# Designing a minibinder against peptide methionine sulfoxide reductase MsrB

Target, peptide methionine sulfoxide reductase MsrB: MKNQENKSYPGQKSEEQYRKELDADSYRVLREKGTERAFTGEYYLNKETGIYECKACGNEIFHSSNKYDSGCGWPSFTKPVKPEAIDVHMDYTHGMIREEILCANCGSHLGHRFPDGPSDQGGIRYCINSVSLDFEKEK

Starting binder: ESFEEYKKRIKKLLVEFFENYSREARRVYRKYKREGITTSEFRRKVGKNEKLRKFLINFADYLEENGLPEEIINAFYQNPGEI

This is the structural model for those sequences.
């Protein structure tokens, strides 16, 4: 990559709107790229059937059928509902090289992905903050 | 201080914490060291065991008490690595 770009996302709101709509912890994670403390997230142990949506914009990101127990302390998924649901950026913070996962609709930070997922399910672990998600239970 | 240097400090603190925690956690840790399983494989076993999850929660608190930055503690728990 030649230059870091400030991307504009189709469903992106202003930061002032996000500050009004999101609680402080959700804003810190979704907009400021924070991470919730391990094992504290609402959906970490959730086993219900349904769709996980971006909390900032409602975009459908993950389905419960692709959720698994990674033991890392955050909701973990093997893939998004479709490749276009997420955007992937390289993250060089803390002297690491990681792949950051963003909502493709609003650009909100969801988490990171890692190459240590189940080998028979594509080998990728999407490690996602619960505070970045809303869960819509299916019938 | 690099993430690799932080991992070395965390490994030392893990050994110290284990000596004062639970026999089940120590037994799994010894098996892990002996067999060379990855952190990810160990954590998947933890995901199915409430006592081991509680251990990891308490260890995160111990790291914070010993001055590790929250971002580093979170990265340690997120990243696949060797322990």

All structures and binding outcomes here are computed predictions, not experimental measurements.

## Trial 1: Tyr77→Arg/Pro80→Val

The starting binder is the first reference, the design each variant is built from and compared with. Its Tyr77, on helix 5, rests against target Phe39 and Trp74, while Pro80, in the following loop, meets target Phe114 and Asp116.

The double replacement ranks far worse, and the binder can no longer be placed reliably on the target. Putting a charge against two aromatic rings is a plausible cause, but this trial cannot separate that from losing proline's rigidity.

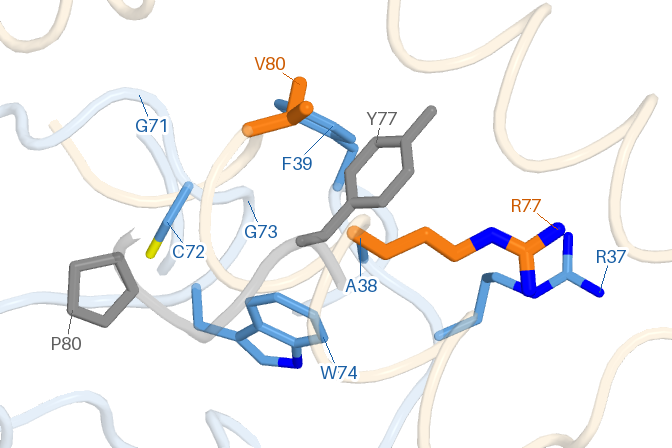
Tyr77→Arg/Pro80→Val laid onto the earlier pose near target Phe39 and Trp74, with old side chains gray, new ones orange and target residues blue. These views use one predicted model apiece and draw its polar contacts as dashes; the text follows the consensus of the predictions, so the two can differ.

## Trial 2: Ser40→Ala

Binder Ser40, on helix 3, hydrogen-bonds to target Asp116. With alanine there, predicted binding is essentially unchanged, and the reference stands.

Alanine has no hydroxyl and only grazes the aspartate. The bond probably contributes little, as is common where water can serve as an alternative partner.

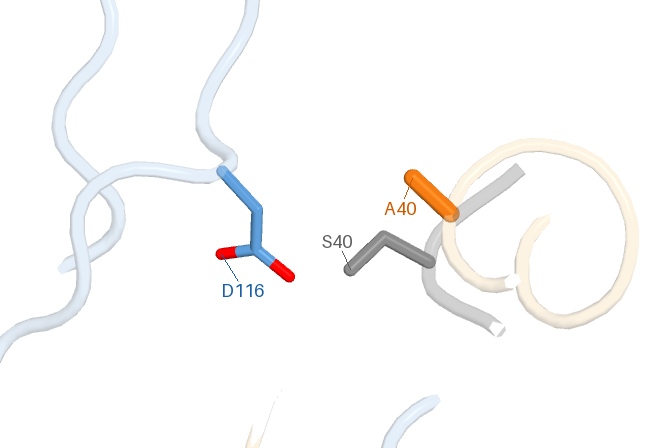
Ser40→Ala beside target Asp116.

## Trial 3: Glu70→Ala

Binder Glu70, on helix 5, makes only marginal contact with target Arg37. The alanine variant ranks about the same and is not kept.

Ala70 has no consistent partner on the target. Although their charges are opposite, the glutamate and arginine apparently interact too loosely to matter.

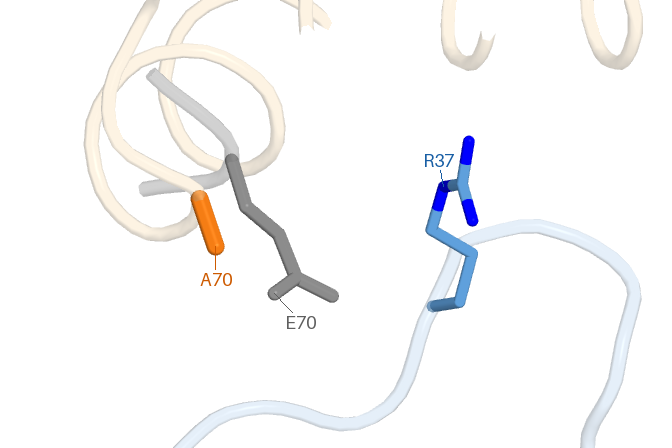
Glu70→Ala with target Arg37.

## Trial 4: Tyr77→Arg

This time only binder Tyr77, which lies against target Phe39 and Trp74, is replaced. The variant is expected to be a far weaker binder and is discarded.

Again no dependable bound arrangement emerges, so this replacement is enough to do the kind of damage seen in trial 1. Arginine can stack on aromatic rings, but here its flexible, charged chain seems a poor substitute for tyrosine's broad face.

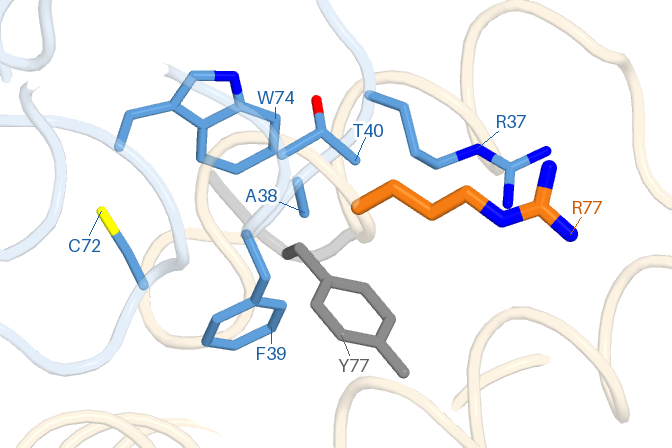
Tyr77→Arg laid onto the earlier pose, with target Ala38, Phe39 and Trp74.

## Trial 5: Ile57→Lys/Glu71→His

Binder Ile57, on helix 4, touches target Phe39, and binder Glu71, on helix 5, leans on target His94. The pair ranks level with the reference, which stays.

Both new residues keep those partners, lysine perhaps using its hydrocarbon stem in place of isoleucine. Elsewhere, binder Arg43 gains a salt bridge to target Asp116, and binder Val46 and Arg53 reach target Gly71 and Leu45, respectively. Binder Ile72 leaves target His94. This reshuffling brings no net benefit.

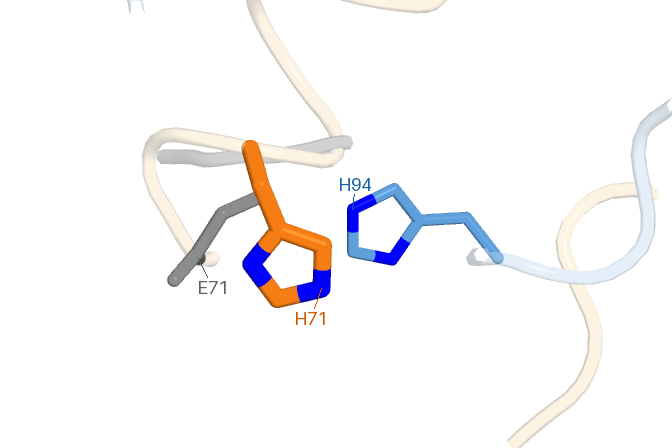
Glu71→His next to target His94.

## Trial 6: Leu56→Glu

Binder Leu56, on helix 4, also sits against target Phe39. Glutamate here is predicted to diminish binding sharply, so leucine is retained.

Glu56 still contacts the ring, while binder Pro80 loses target Phe114 and Asp116. The likely problem is the cost of stripping water from a carboxylate to hold it against a nonpolar surface. A contact can persist even when its chemistry is unfavorable.

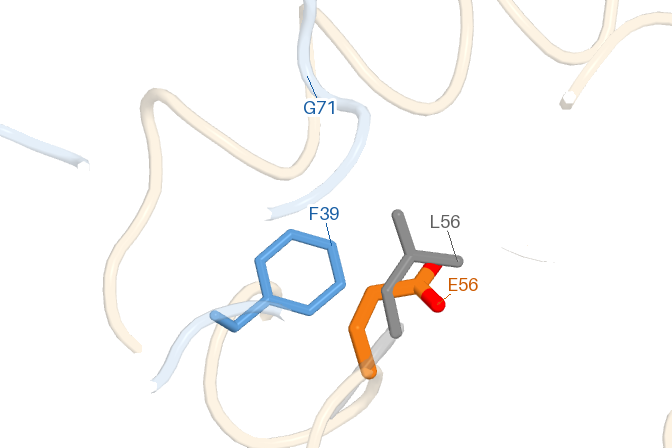
Leu56→Glu with target Phe39 and Gly71.

## Trial 7: Tyr77→Trp

Binder Tyr77, the partner of target Phe39 and Trp74, becomes a larger aromatic residue. The variant performs comparably in silico and is not adopted.

Trp77 keeps target Trp74 but trades Phe39 for Ala38. The backbone of binder Gly47 now hydrogen-bonds to target Tyr44, and binder Lys48 reaches target Asp69 and Ser70. Binder Arg43 loses target Gly71, and binder Pro80 again loses its partners.

The contrast with arginine suggests that position 77 needs an aromatic face. Since the Pro80 contacts vanish without a net penalty, their loss is also unlikely to explain trial 6 alone.

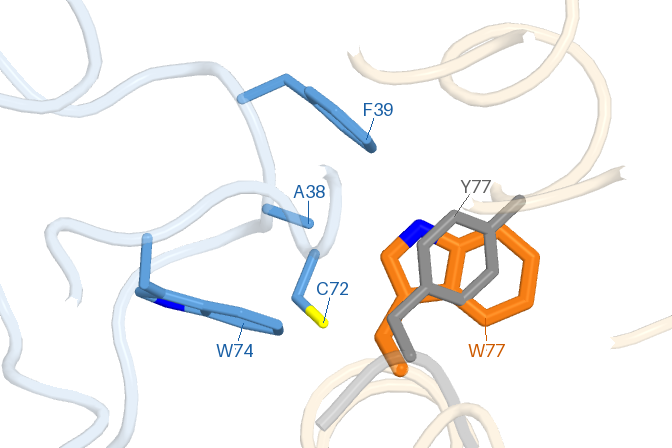
Tyr77→Trp among target Ala38, Phe39, Cys72 and Trp74.

## Trial 8: Ala60→Ser/Asp61→Thr

On binder helix 4, Ala60 lies at the fringe of target Arg37, and Asp61 forms a salt bridge with it. Replacing both leaves the ranking about where it was, and neither is carried forward.

Ser60 and Thr61 only brush the arginine. The bridge may be dispensable because binder Glu64 also pairs with that residue.

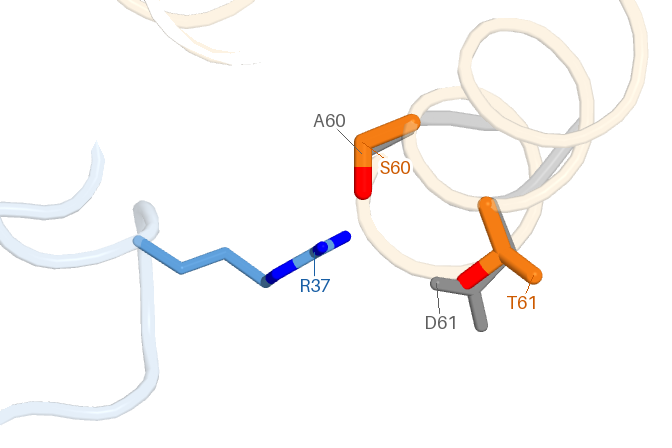
Ala60→Ser/Asp61→Thr near target Arg37.

## Trial 9: Phe3→Trp

Binder Phe3, on helix 1, contacts target Met96. The tryptophan variant is expected to bind about equally well, so phenylalanine stays.

Trp3 meets the same methionine. Either ring presumably suits this nonpolar side chain, and the extra bulk finds no new partner.

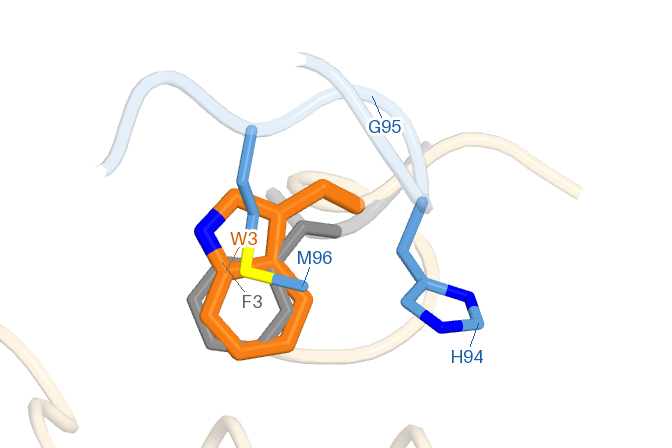
Phe3→Trp with target His94, Gly95 and Met96.

## Trial 10: Glu71→Asp

Binder Glu71, resting on target His94, is shortened by one methylene while keeping its charge. This variant ranks better and becomes the reference.

Asp71 keeps the contact and adds a hydrogen bond to the histidine. On binder helix 3, Arg44 gains a salt bridge to target Asp116, Lys48 settles against target Asp69 and Ser70, and Arg43 draws back from target Gly71. The shorter acid may present its carboxylate more favorably, although the gain could also come from those distant adjustments.

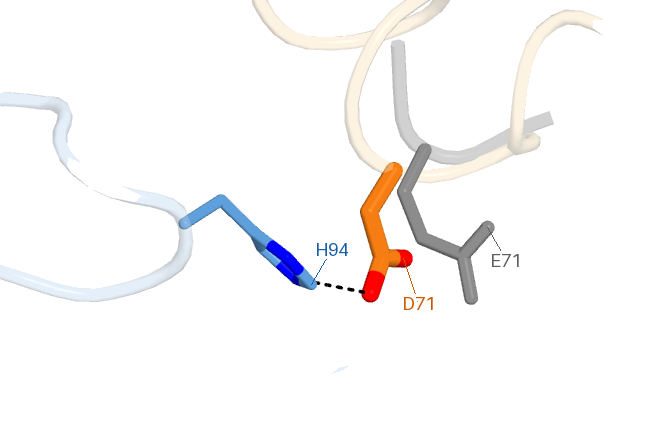
Glu71→Asp beside target His94.

## Trial 11: Phe3→Met/Tyr77→Val

In the new reference, binder Phe3 touches target Met96, and binder Tyr77 spans target Ala38, Phe39 and Trp74. The variant underperforms by a wide margin in silico and is dropped.

No reliable binding geometry is predicted. Valine is hydrophobic but probably too small to cover the tyrosine's patch, which fits the earlier results at position 77. A contribution from Met3 cannot be excluded.

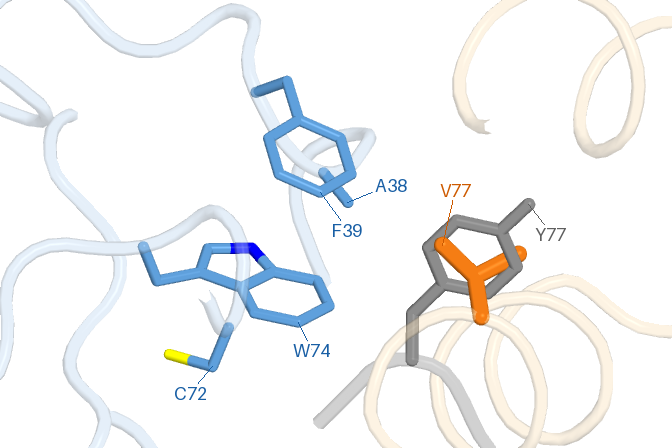
Tyr77→Val with target Ala38, Phe39, Cys72 and Trp74.

## Trial 12: Gln78→Met/Asn79→Asp

Binder Gln78, on helix 5, lies against target Trp74 and Phe114, hydrogen-bonds to target Arg98, and makes a backbone hydrogen bond to target Arg125. Its loop neighbor Asn79 also touches Phe114. Together the replacements are predicted to diminish binding, and they are not kept.

Met78 preserves the aromatic contacts and backbone bond and adds target Thr35, but loses the bond to Arg98. Asp79 leaves Phe114 and only skims Arg125. Binder Ser40 and Arg43 gain target contacts, while Arg44 and Lys48 lose those acquired in trial 10. Losing glutamine's polar tip may be responsible, but so may the change at position 79.

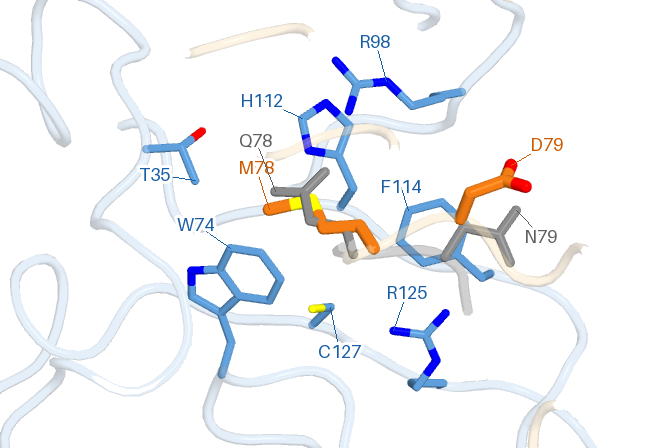
Gln78→Met/Asn79→Asp among target Trp74, Arg98, Phe114 and Arg125.

## Trial 13: Phe3→Ser/Gln78→Trp

Binder Phe3 covers target Met96, while binder Gln78 nestles by target Trp74 and Phe114 and bonds to Arg98. This combination ranks far worse, leaving the reference in place.

Ser3 makes only glancing contact with target His94, Gly95 and Met96. Trp78 retains the aromatic neighbors and backbone bond and reaches target Thr35 and Cys127, but lacks the Arg98 bond. Uncovering the methionine and pushing a bulky ring into a partly polar site could both contribute.

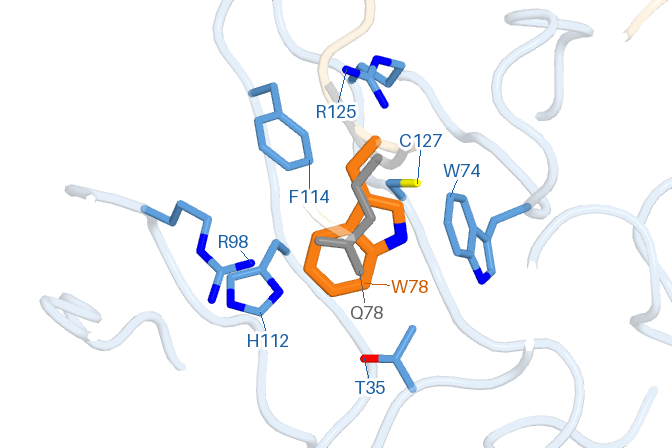
Gln78→Trp with target Thr35, Trp74, Arg98, Phe114 and Cys127.

## Trial 14: Arg43→Phe/Lys48→Arg

On binder helix 3, Arg43 lightly touches target Gly71 and Cys72, and Lys48 lies along target Asp69 and Ser70. The pair is predicted to boost binding, and both join Asp71 in the reference.

Phe43 only grazes target Gly71. Arg48 keeps lysine's partners and adds a hydrogen bond to the backbone of Ser70, while binder Gln78 gains one to target His112. Arginine's longer reach and multiple hydrogen-bond donors offer a reasonable explanation, though neither replacement is tested alone.

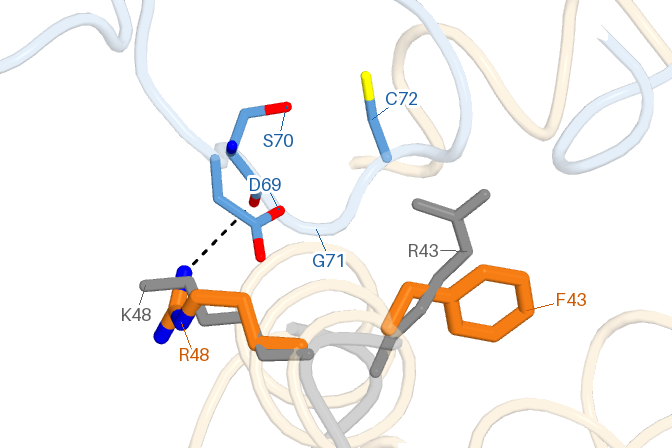
Arg43→Phe/Lys48→Arg along target Asp69, Ser70, Gly71 and Cys72.

## Trial 15: Asp71→Glu/Gln78→Glu

Binder Asp71 now touches target His94 without the earlier hydrogen bond. Binder Gln78 bonds to target Arg98, His112 and Arg125 beside Trp74 and Phe114. With glutamate at both positions, the design ranks about the same, and the reference holds.

Glu71 hydrogen-bonds to His94, so that bond is not unique to aspartate. Glu78 keeps glutamine's partners and forms a salt bridge with Arg98. Preserving the shape and polar tip probably explains the tolerance, although opposing effects of the two replacements could cancel.

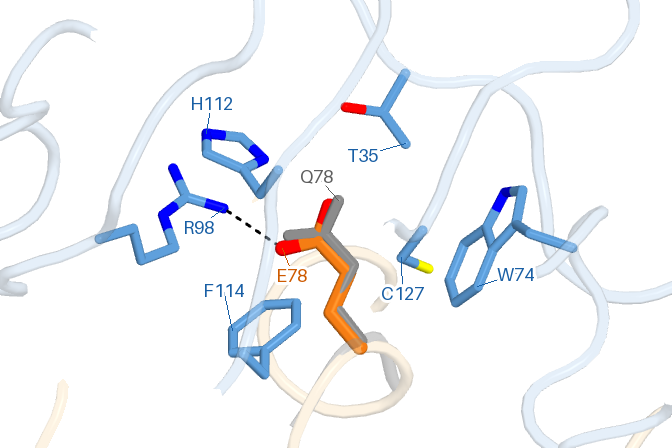
Gln78→Glu among target Trp74, Arg98, His112 and Phe114.

## Trial 16: Gly47→Leu

Binder Gly47, on helix 3, sits just within reach of target Phe39 and Gly71. The leucine variant is expected to be a much weaker binder and is rejected.

Leu47 presses against target Gly71 and Cys72. Binder Arg53 gains bonds to target Tyr44 and Asp69, and binder Phe3 reaches target Gly95. However, binder Arg48, Leu56 and Tyr77 lose target Asp69, Phe39 and Ala38, respectively. The added side chain seems to act as a wedge, displacing more useful contacts than it creates.

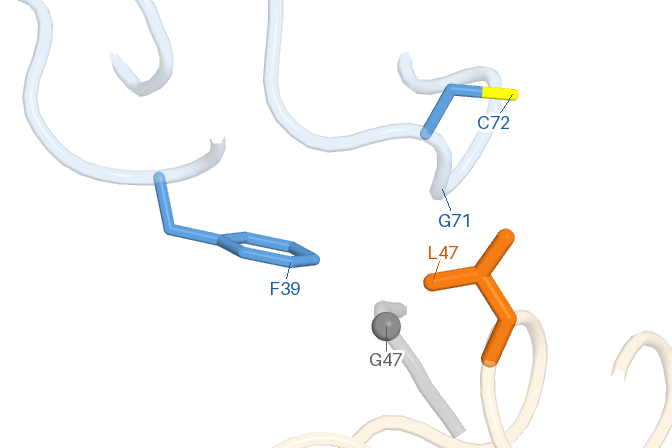
Gly47→Leu with target Phe39, Gly71 and Cys72.

## The final design and what MsrB wants from a binder

The best design is that of trial 14, carrying Arg43→Phe/Lys48→Arg/Glu71→Asp. It ranks far better than the start, and its interface is predicted with confidence.

Final binder: ESFEEYKKRIKKLLVEFFENYSREARRVYRKYKREGITTSEFFRKVGRNEKLRKFLINFADYLEENGLPEDIINAFYQNPGEI

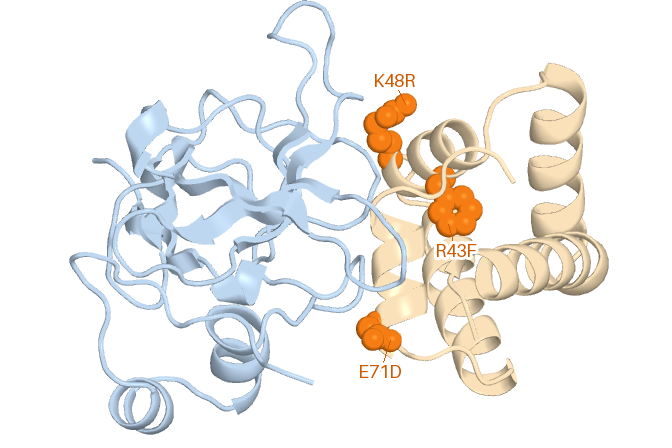
The whole final complex, with the target pale blue, the binder pale orange and side chains that differ from the start as orange spheres.

The predictions favor nonpolar coverage of target Phe39 and Trp74, with tyrosine or tryptophan at binder position 77 and leucine at 56. Glycine at 47 appears to leave room for this close fit. At binder position 78, they favor glutamine, or possibly glutamate, which can lie against target Trp74 and Phe114 while bonding to Arg98 and His112.

The predicted gains come from around this core: aspartate at binder position 71, facing target His94, and arginine at 48, facing target Asp69 and Ser70, introduced together with phenylalanine at 43. Either aromatic residue tried at binder position 3 suits target Met96. Binder positions 40, 57, 60, 61 and 70 tolerate the replacements tested.

The clearest things to avoid in the binder are arginine at 77, glutamate at 56 and bulk at 47. Paired replacements also argue, less directly, against a small side chain at 77 or a hydrophobic one at 78.